Scientist: How does a binder grip a surface where exposed charges sit among small hydrophobic patches? That is the problem at this site on the urease accessory protein UreE from Gammaproteobacteria. The binder is a nanobody, numbered sequentially rather than by an antibody scheme.

The target is: MLCFERRLPSDTPADLEMAFTFEQRERSRLRFPLPDGREAAFLIERGAPLVEGERLGTAEGLVLAIQAKPELLMEVRTSDPLTLVRAAYHLGNRHVRLEIGAHWLRLPPDYVLRDMLMRLGVEVFEVTAPYQPESGAYGGGHHHSHSHHEGDEFHSKPRLHHFGGSQ

The starting nanobody is: EVQLLESGGGEVQPGGSLRLSCAASGFTKPSKWQSWYRQAPGKQREWVSVILNPGFTQYAESVKGRFTISRDNAKNTLYLQMSSLRAEDTAVYYCAKFFLINKEWESYWGQGTLVTVKP

The predicted pose of the binder on its target:
């Protein structure tokens, strides 16, 4: 099993690129299939989630480039900046991790939150996009809210597309 | 249209050698992630070897030291040199090339070439 244990400079030439969801990227241990069907893992020190463009290396010298997998998200939009700020405040009170844009918010799908948001007067759209929510002030406070497994290395969602699903 | 065509299979005595080739056509660039697989009668297809870059190759434990993967990027051809063949190496051998498309890995497979090692 190939183990990606080392963070490398982001300009390191990569041999392999793979896309991971935010949930996968916030884990310090994750098992996943390689393109050829062999099992691999990353085993890194606990810390900030992996971001788009990070490089991980194996002892054998294989370099993996991390990509953020597009995910199904709710995107909050409004033309009123104050209403957007209020939406972010209420979502934050519920410990929702948010990606914050200048004129939008993104969060995982949740029909209860969707109803609350629509009552605040914002529009909510379904989008497929990379999810990179705000980190906490000290980098550690937000990724605990929905992590619920102590043995998370087998919780990686394998890609449902087989190696070469195009035929 | 993309195509992978294996060749070089056949019958061989135990201890013999064969060289398999996989010619690729229709691809806009060479794949850096290329593999050999095999499937024995009544068994699941299994990985045999991979080549990713000039210095990175890996082999299944059952073939390590007997098989050598290589490629010629100018000819768009993948090779598997098989030596010290055994009866258990009898299988259909497939080549595969892997490409990253829209952040997802996709594979292309040949039709296979039969290798028979007589008992």
């Amino acid at each position: 099993m190939l183990c990606f244990e080392r963070r490398l400079p982001s300009d390191t030439p990569a041999d392999l690129e793979m896309a991971f969801t935010f949930e996968q990227r916030e884990r310090s241990r994750l098992r996943f299939p390689l393109p050829d069907g062999r099992e691999a893992a990353f085993l890194i020190e606990r810390g900030a989630p992996l971001v788009e463009g990070e490089r991980l290396g194996t002892a054998e010298g294989l370099v993996l480039a991390i990509q953020a997998k597009p995910e199904l998200l709710m995107e909050v939009r409004t033309s009123d900046p104050l209403t957007l700020v209020r939406a972010a405040y209420h979502l934050g009170n519920r410990h929702v991790r948010l990606e914050i844009g200048a004129h939008w918010l993104r969060l995982p799908p949740d029909y209860v939150l969707r109803d609350m948001l629509m009552r605040l007067g914002v529009e909510v759209f379904e989008v497929t996009a990379p999810y990179q929510p705000e980190s906490g002030a000290y980098g550690g406070g937000h990724h605990h809210s929905h992590s619920h497994h102590e043995g998370d290395e087998f919780h990686s969602k394998p890609r449902l597309h087989h190696f070469g699903g195009s035929q | 249209e993309v195509q992978l065509l294996e060749s070089g299979g056949g019958e061989v005595q135990p201890g013999g050698s064969l060289r398999l080739s996989c010619a690729a056509s229709g691809f806009t660039k060479p794949s850096k992630w290329q593999s050999w697989y095999r499937q024995a009668p009544g068994k699941q297809r299994e990985w045999v070897s991979v080549i990713l870059n000039p210095g990175f190759t890996q082999y299944a434990e059952s073939v390590k030291g007997r098989f050598t993967i290589s490629r010629d990027n100018a000819k768009n051809t993948l090779y598997l040199q098989m030596s010290s063949l055994r009866a258990e190496d009898t299988a259909v051998y497939y080549c595969a090339k892997f490409f990253l498309i829209n952040k997802e890995w996709e594979s292309y497979w040949g039709q296979g070439t039969l290798v028979t090692v007589k008992p």

Colleague: Nothing here is measured; structures and outcomes alike are computed predictions.

Scientist: I'm curious whether p.Ser107Ala, in CDR3, leaves the modelled target bound more firmly than the starting design does.

Colleague: No, less firmly, by prediction. Neither side chain keeps a lasting contact with the target, so the contacts don't explain the loss. Serine stays.

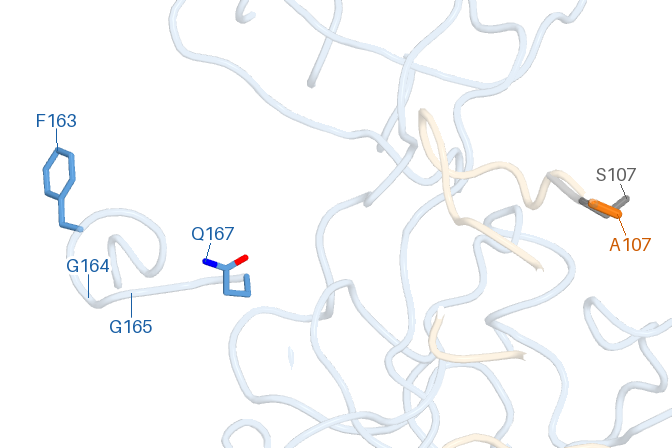
Close-up of p.Ser107Ala, with the old side chain gray, the new one orange, and target Phe163, Gly164, Gly165 and Gln167 blue. The close-ups each come from a single predicted structure, whose polar contacts are dashed; the text counts only contacts that most of the models share.

Scientist: How would you categorise p.Pro54Arg, in CDR2?

Colleague: Predicted to enhance affinity, making this the best design so far. Proline has no stable partner, whereas arginine lies against target Pro13 and Asp15, hydrogen-bonding to the Pro13 backbone and forming a salt bridge with Asp15. Binder Gln58 also reaches target Leu2. A long, positive side chain probably suits this acidic loop.

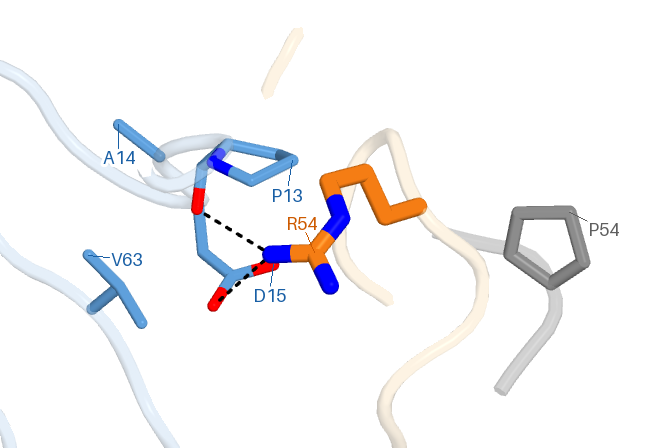
p.Pro54Arg with target Pro13, Ala14 and Asp15, the old binder overlaid on the new pose.

Scientist: Describe the predicted binding when that design takes p.Arg54Phe and, in CDR3, p.Trp105Lys.

Colleague: Far weaker, and the nanobody cannot be placed reliably. Arginine's salt bridge goes, as does the tryptophan that covers target Leu16, Met18 and Pro35 and hydrogen-bonds to the Glu17 backbone. Either loss could matter, and neither substitution is kept.

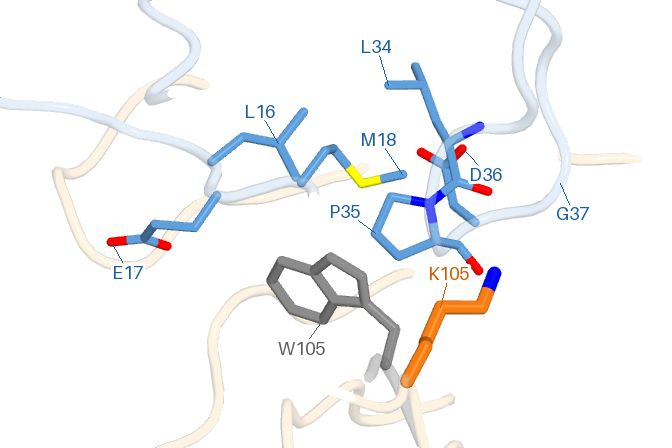
p.Trp105Lys overlaid on the earlier pose, with target Leu16, Glu17, Met18 and Pro35.

Scientist: Is p.Phe56Pro, in CDR2, expected to hold the target more firmly?

Colleague: No, the predicted hold is weaker, so phenylalanine stays. Its ring rests on target Glu60 and Leu62, while proline finds no lasting contact. Binder Arg54, Gln58 and Lys103 also lose contacts, suggesting that proline's constrained backbone disturbs how the nanobody sits.

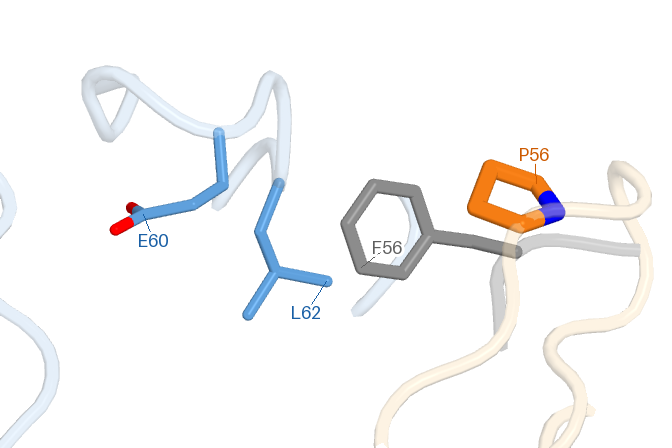
p.Phe56Pro with target Glu60 and Leu62.

Scientist: Which category fits p.Trp33Lys, in CDR1?

Colleague: Strongly affinity-reducing in the prediction, with no dependable bound arrangement. Tryptophan, which is retained, lies against target Leu16, Leu34, Pro35 and Asp36. Despite the aspartate, that patch is mostly nonpolar, and burying a charge there is probably costly.

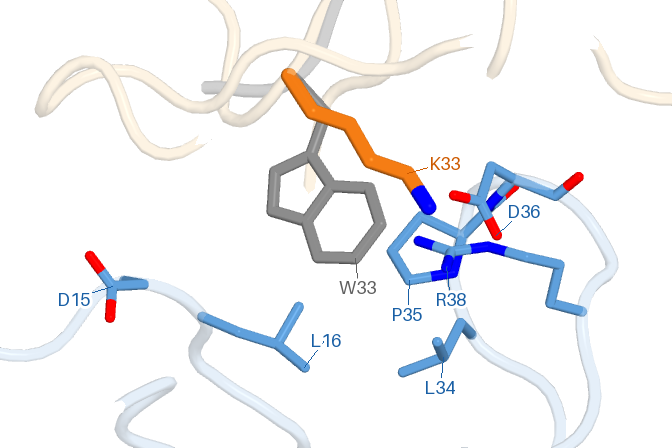
p.Trp33Lys overlaid on the earlier pose, with target Leu16, Leu34, Pro35 and Asp36.

Scientist: How does p.Asn53Arg in CDR2, with p.Leu100Arg in CDR3, compare with the best design so far?

Colleague: It is predicted to bind far more weakly and is set aside. Beforehand, asparagine only grazes target Ala14 and Asp15, and leucine leans on Glu17. Nearby acids might seem to invite arginines, but the new placement is too uncertain to interpret, and neither substitution can be blamed alone.

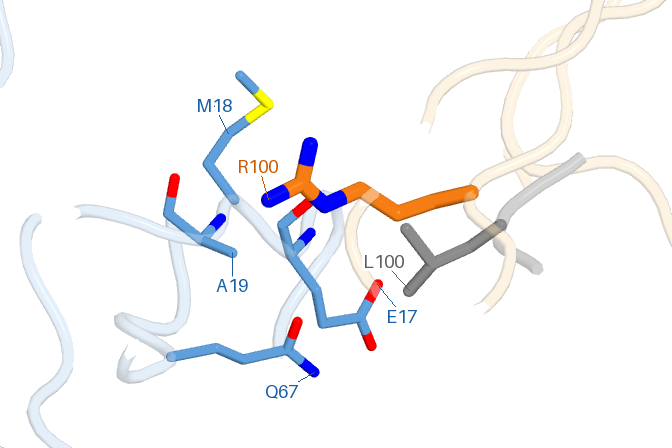
p.Leu100Arg overlaid on the earlier pose, with target Glu17, Met18, Ala19 and Gln67.

Scientist: Do p.Phe98Tyr and p.Lys103Tyr, both in CDR3, give a firmer modelled grip?

Colleague: Yes, it is predicted to be firmer, and both carry forward. Binder Tyr98 keeps phenylalanine's contacts with target Pro35 and Asp36. Binder Tyr103 gives up lysine's salt bridge to target Glu52 and hydrogen bond to the Ala68 backbone, but still meets Gln67 and Pro70 and adds Ala19. Binder Arg54 gains a hydrogen bond to the target's Gly61 backbone. Broader packing may outweigh the lost polar bonds, though the credit belongs to the pair.

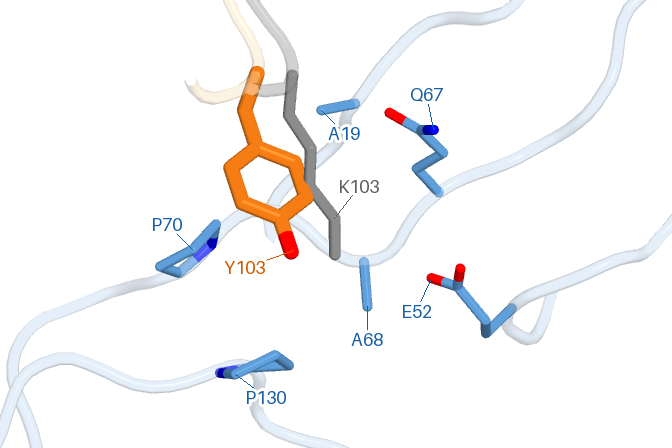
p.Lys103Tyr with target Ala19, Glu52, Gln67, Ala68 and Pro70.

Scientist: Categorise p.Ser35Ile, in CDR1, together with p.Tyr98Val.

Colleague: About affinity-neutral, as computed, so neither is adopted. Isoleucine presses against target Asp36, which serine hardly reaches, while valine keeps Pro35 but loses Asp36. Binder Trp33 and Trp47 gain hydrogen bonds, and Arg54 loses its packing against target Pro13. Gains and losses may cancel.

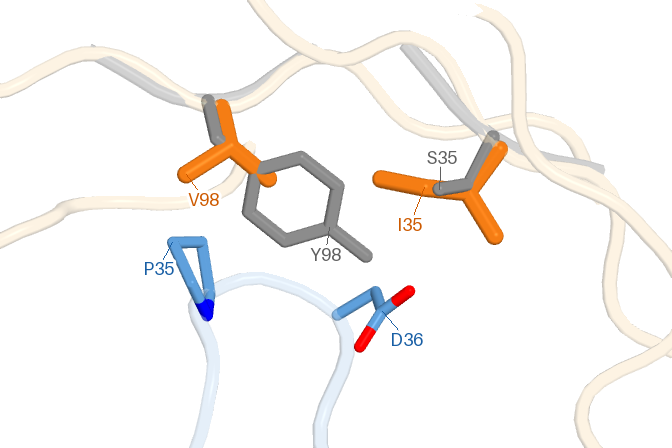
p.Tyr98Val and p.Ser35Ile with target Pro35 and Asp36.

Scientist: Describe how p.Ser35Tyr fares on its own.

Colleague: Predicted binding is far weaker, so serine remains. Tyrosine contacts target Asp36 and hydrogen-bonds to it, but binder Trp33 loses touch with that aspartate and framework Tyr37 loses its hydrogen bond to the Asp36 backbone. Binder Phe56 also leaves target Glu60. The large ring seems to win its bond by displacing its neighbours.

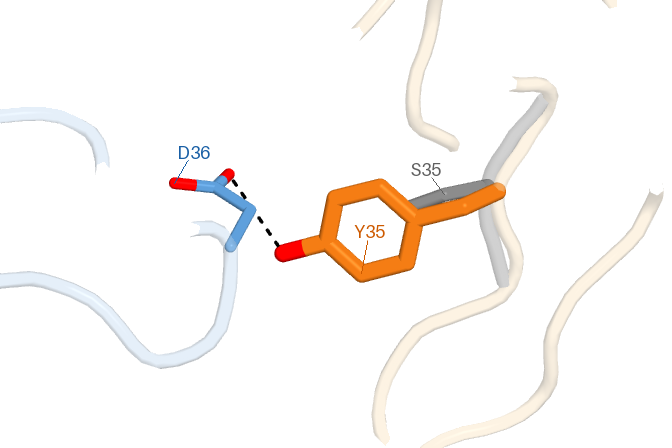
p.Ser35Tyr with target Asp36, the old binder overlaid on the new pose.

Scientist: Would p.Asn53Gly tighten the predicted hold?

Colleague: No, it is modelled as about equally firm, and asparagine stays. Neither residue consistently engages the target in this design, which may be why the side chain matters little. Binder Trp105 loses target Met18 without evident cost.

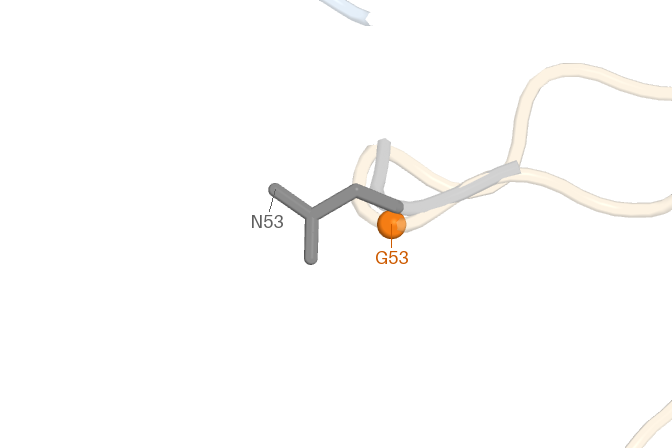
Close-up of p.Asn53Gly, with no target residue near enough to draw.

Scientist: Where does p.Tyr103Asn fall?

Colleague: It is predicted to reduce affinity, so tyrosine is kept. Asparagine hydrogen-bonds to target Gln67 and still touches Pro70, but the packing against Ala19 and Gln67 disappears. This patch appears to value a broad ring above a small polar group, even one that makes a hydrogen bond.

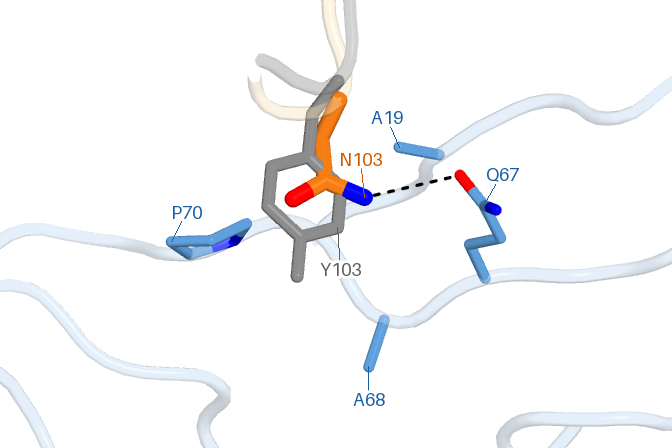
p.Tyr103Asn with target Ala19, Gln67 and Pro70.

Scientist: How does p.Trp33Val compare with the best design so far?

Colleague: It is predicted to bind more tightly and takes its place. Valine merely brushes target Leu16, surrendering tryptophan's wider coverage, and binder Arg54 loses its bond to target Gly61. However, framework Trp47 now hydrogen-bonds to target Asp36, binder Val50 settles against that aspartate, and binder Asn53 makes a backbone-to-backbone hydrogen bond with target Asp15. A smaller nonpolar residue plausibly lets its neighbours sit closer, without the charge that lysine brings.

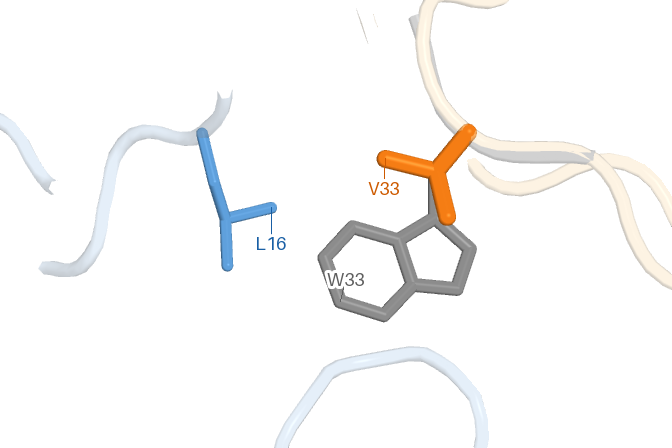
p.Trp33Val with target Leu16, the old binder overlaid on the new pose.

Scientist: With valine in place, does p.Asn53Gly make the computed binding firmer?

Colleague: No, about as firm in the prediction, so asparagine stays. It now rests on target Asp15 and hydrogen-bonds to the backbones of Ala14 and Asp15, whereas glycine only skims Asp15. Binder Arg54 picks up contact with target Ala14, which may compensate.

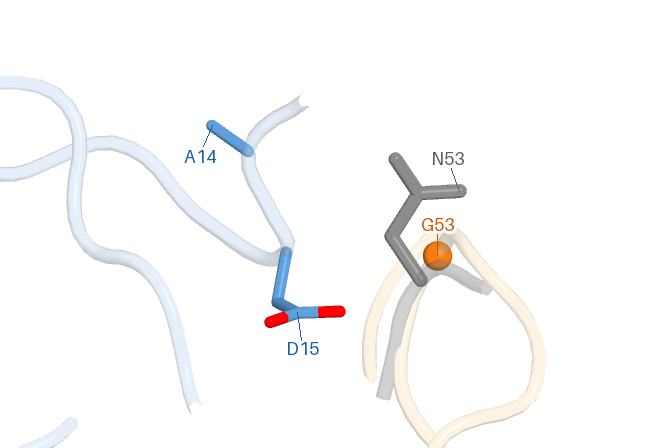
p.Asn53Gly with target Ala14 and Asp15.

Scientist: How would you classify p.Arg54Lys?

Colleague: Roughly neutral for predicted affinity, and arginine remains. Lysine preserves the salt bridge to target Asp15, runs along Pro13, Ala14 and Asp15, and hydrogen-bonds to the Pro13 backbone. Binder Asn53 loses its bond to target Ala14. A positive charge on a flexible chain seems to be the useful feature, and either residue supplies it.

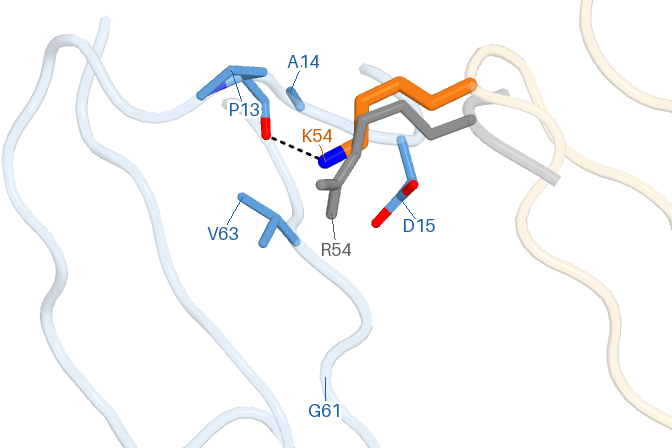
p.Arg54Lys with target Pro13, Ala14 and Asp15.

Scientist: Describe the design with p.Leu52Arg and p.Arg54His, both in CDR2.

Colleague: It is expected to bind far more weakly, has no trustworthy placement, and is dropped. Leucine's contact with target Asp15 and Leu62 would have to be made by a longer, charged residue, while histidine, shorter and mostly uncharged, is unlikely to reproduce arginine's salt bridge. Either could hurt, but their effects aren't separated.

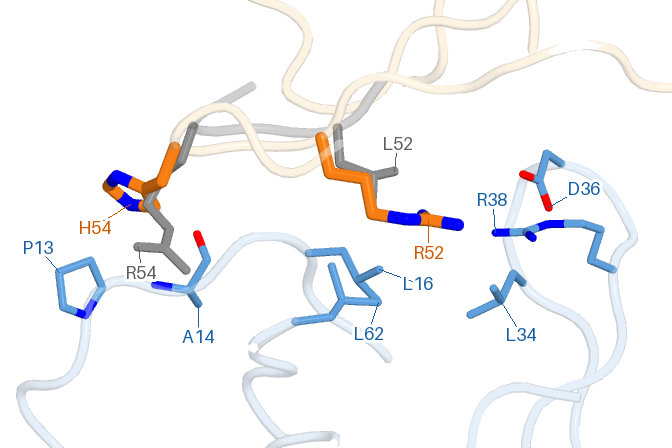
p.Leu52Arg and p.Arg54His with target Pro13, Leu16, Leu34, Arg38 and Leu62.

Scientist: I wonder whether p.Phe56Met gives a firmer predicted hold.

Colleague: No, the computed hold is much the same, so phenylalanine stays. The ring covers target Glu60, Gly61 and Leu62; methionine keeps Gly61 and Leu62 and trades Glu60 for Asp15. An aromatic ring appears unnecessary here.

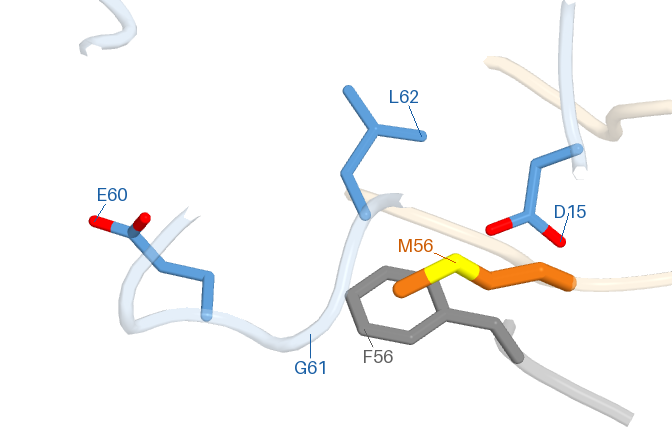
p.Phe56Met with target Asp15, Glu60, Gly61 and Leu62.

Scientist: Categorise p.Leu100Trp.

Colleague: About affinity-neutral by prediction, and leucine is retained. Tryptophan extends beyond target Glu17 to Met18, Ala19 and Gln67, hydrogen-bonding to that glutamine. Binder Val33 and Tyr37 gain contacts too. But binder Val50 leaves target Asp36, and binder Asn53 loses its backbone pairing with target Asp15, so a better fit at CDR3 may come at CDR2's expense.

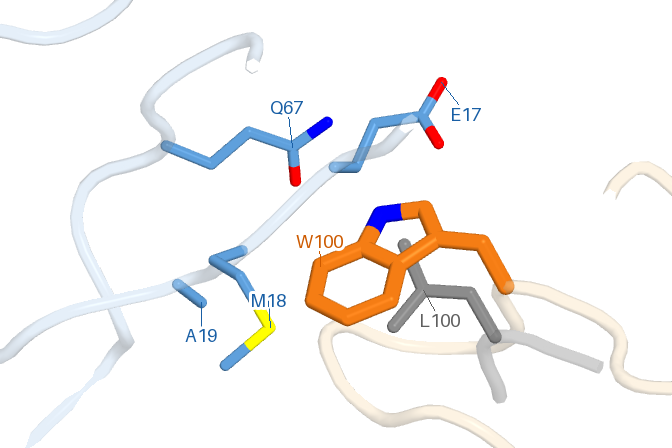
p.Leu100Trp with target Glu17, Met18, Ala19 and Gln67.

Scientist: How does p.Phe56Ser compare?

Colleague: It is predicted to bind about as well as the best design so far, which stands. Serine replaces the ring's packing with a hydrogen bond to target Asp15, while binder Asn53 loses its bond to target Ala14. This suggests that proline's trouble is backbone shape more than lost bulk, although proline appears in a different background.

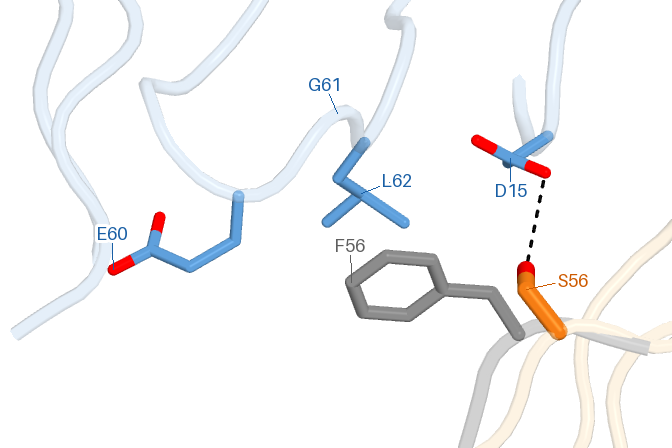
p.Phe56Ser with target Asp15, Glu60, Gly61 and Leu62.

Scientist: Which design ranks highest overall?

Colleague: The one combining p.Trp33Val, p.Pro54Arg, p.Phe98Tyr and p.Lys103Tyr. It is predicted to bind far better than the start, with a confidently modelled interface.

Its sequence is: EVQLLESGGGEVQPGGSLRLSCAASGFTKPSKVQSWYRQAPGKQREWVSVILNRGFTQYAESVKGRFTISRDNAKNTLYLQMSSLRAEDTAVYYCAKYFLINYEWESYWGQGTLVTVKP

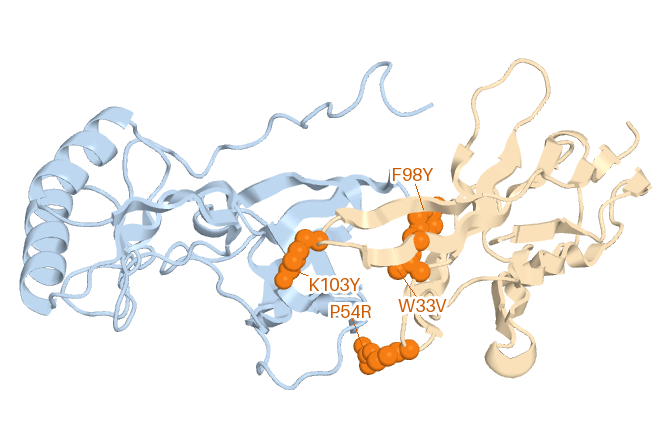
The whole final complex, with the target pale blue, the binder pale orange, and side chains that differ from the start as orange spheres.

Scientist: So what does this target want from a binder?

Colleague: The predictions favor nonpolar packing bordered by complementary charges. Binder Tyr37, Trp47, Val50 and Tyr98 gather around target Asp36. Binder Trp105 covers target Leu16, Met18 and Pro35, and binder Leu52 meets target Leu62. Binder Lys32 and Glu104 form salt bridges with target Glu17 and Lys69, respectively. None of these binder residues is varied alone, so their individual worth is uncertain.

The clearest predicted preferences in the binder are arginine or lysine at 54, facing target Asp15; a broad ring such as tyrosine at 103; and a compact nonpolar residue such as valine at 33. There is latitude for glycine at 53, methionine or serine at 56, and tryptophan at 100.

The predictions disfavor lysine at 33, tyrosine at 35, proline at 56 and, for unclear reasons, alanine at 107. Paired substitutions that put positive charge in place of the hydrophobic residues at 52, 100 or 105 also fare badly. Throughout, they favor side chains that let the whole interface settle over those that simply add contacts of their own.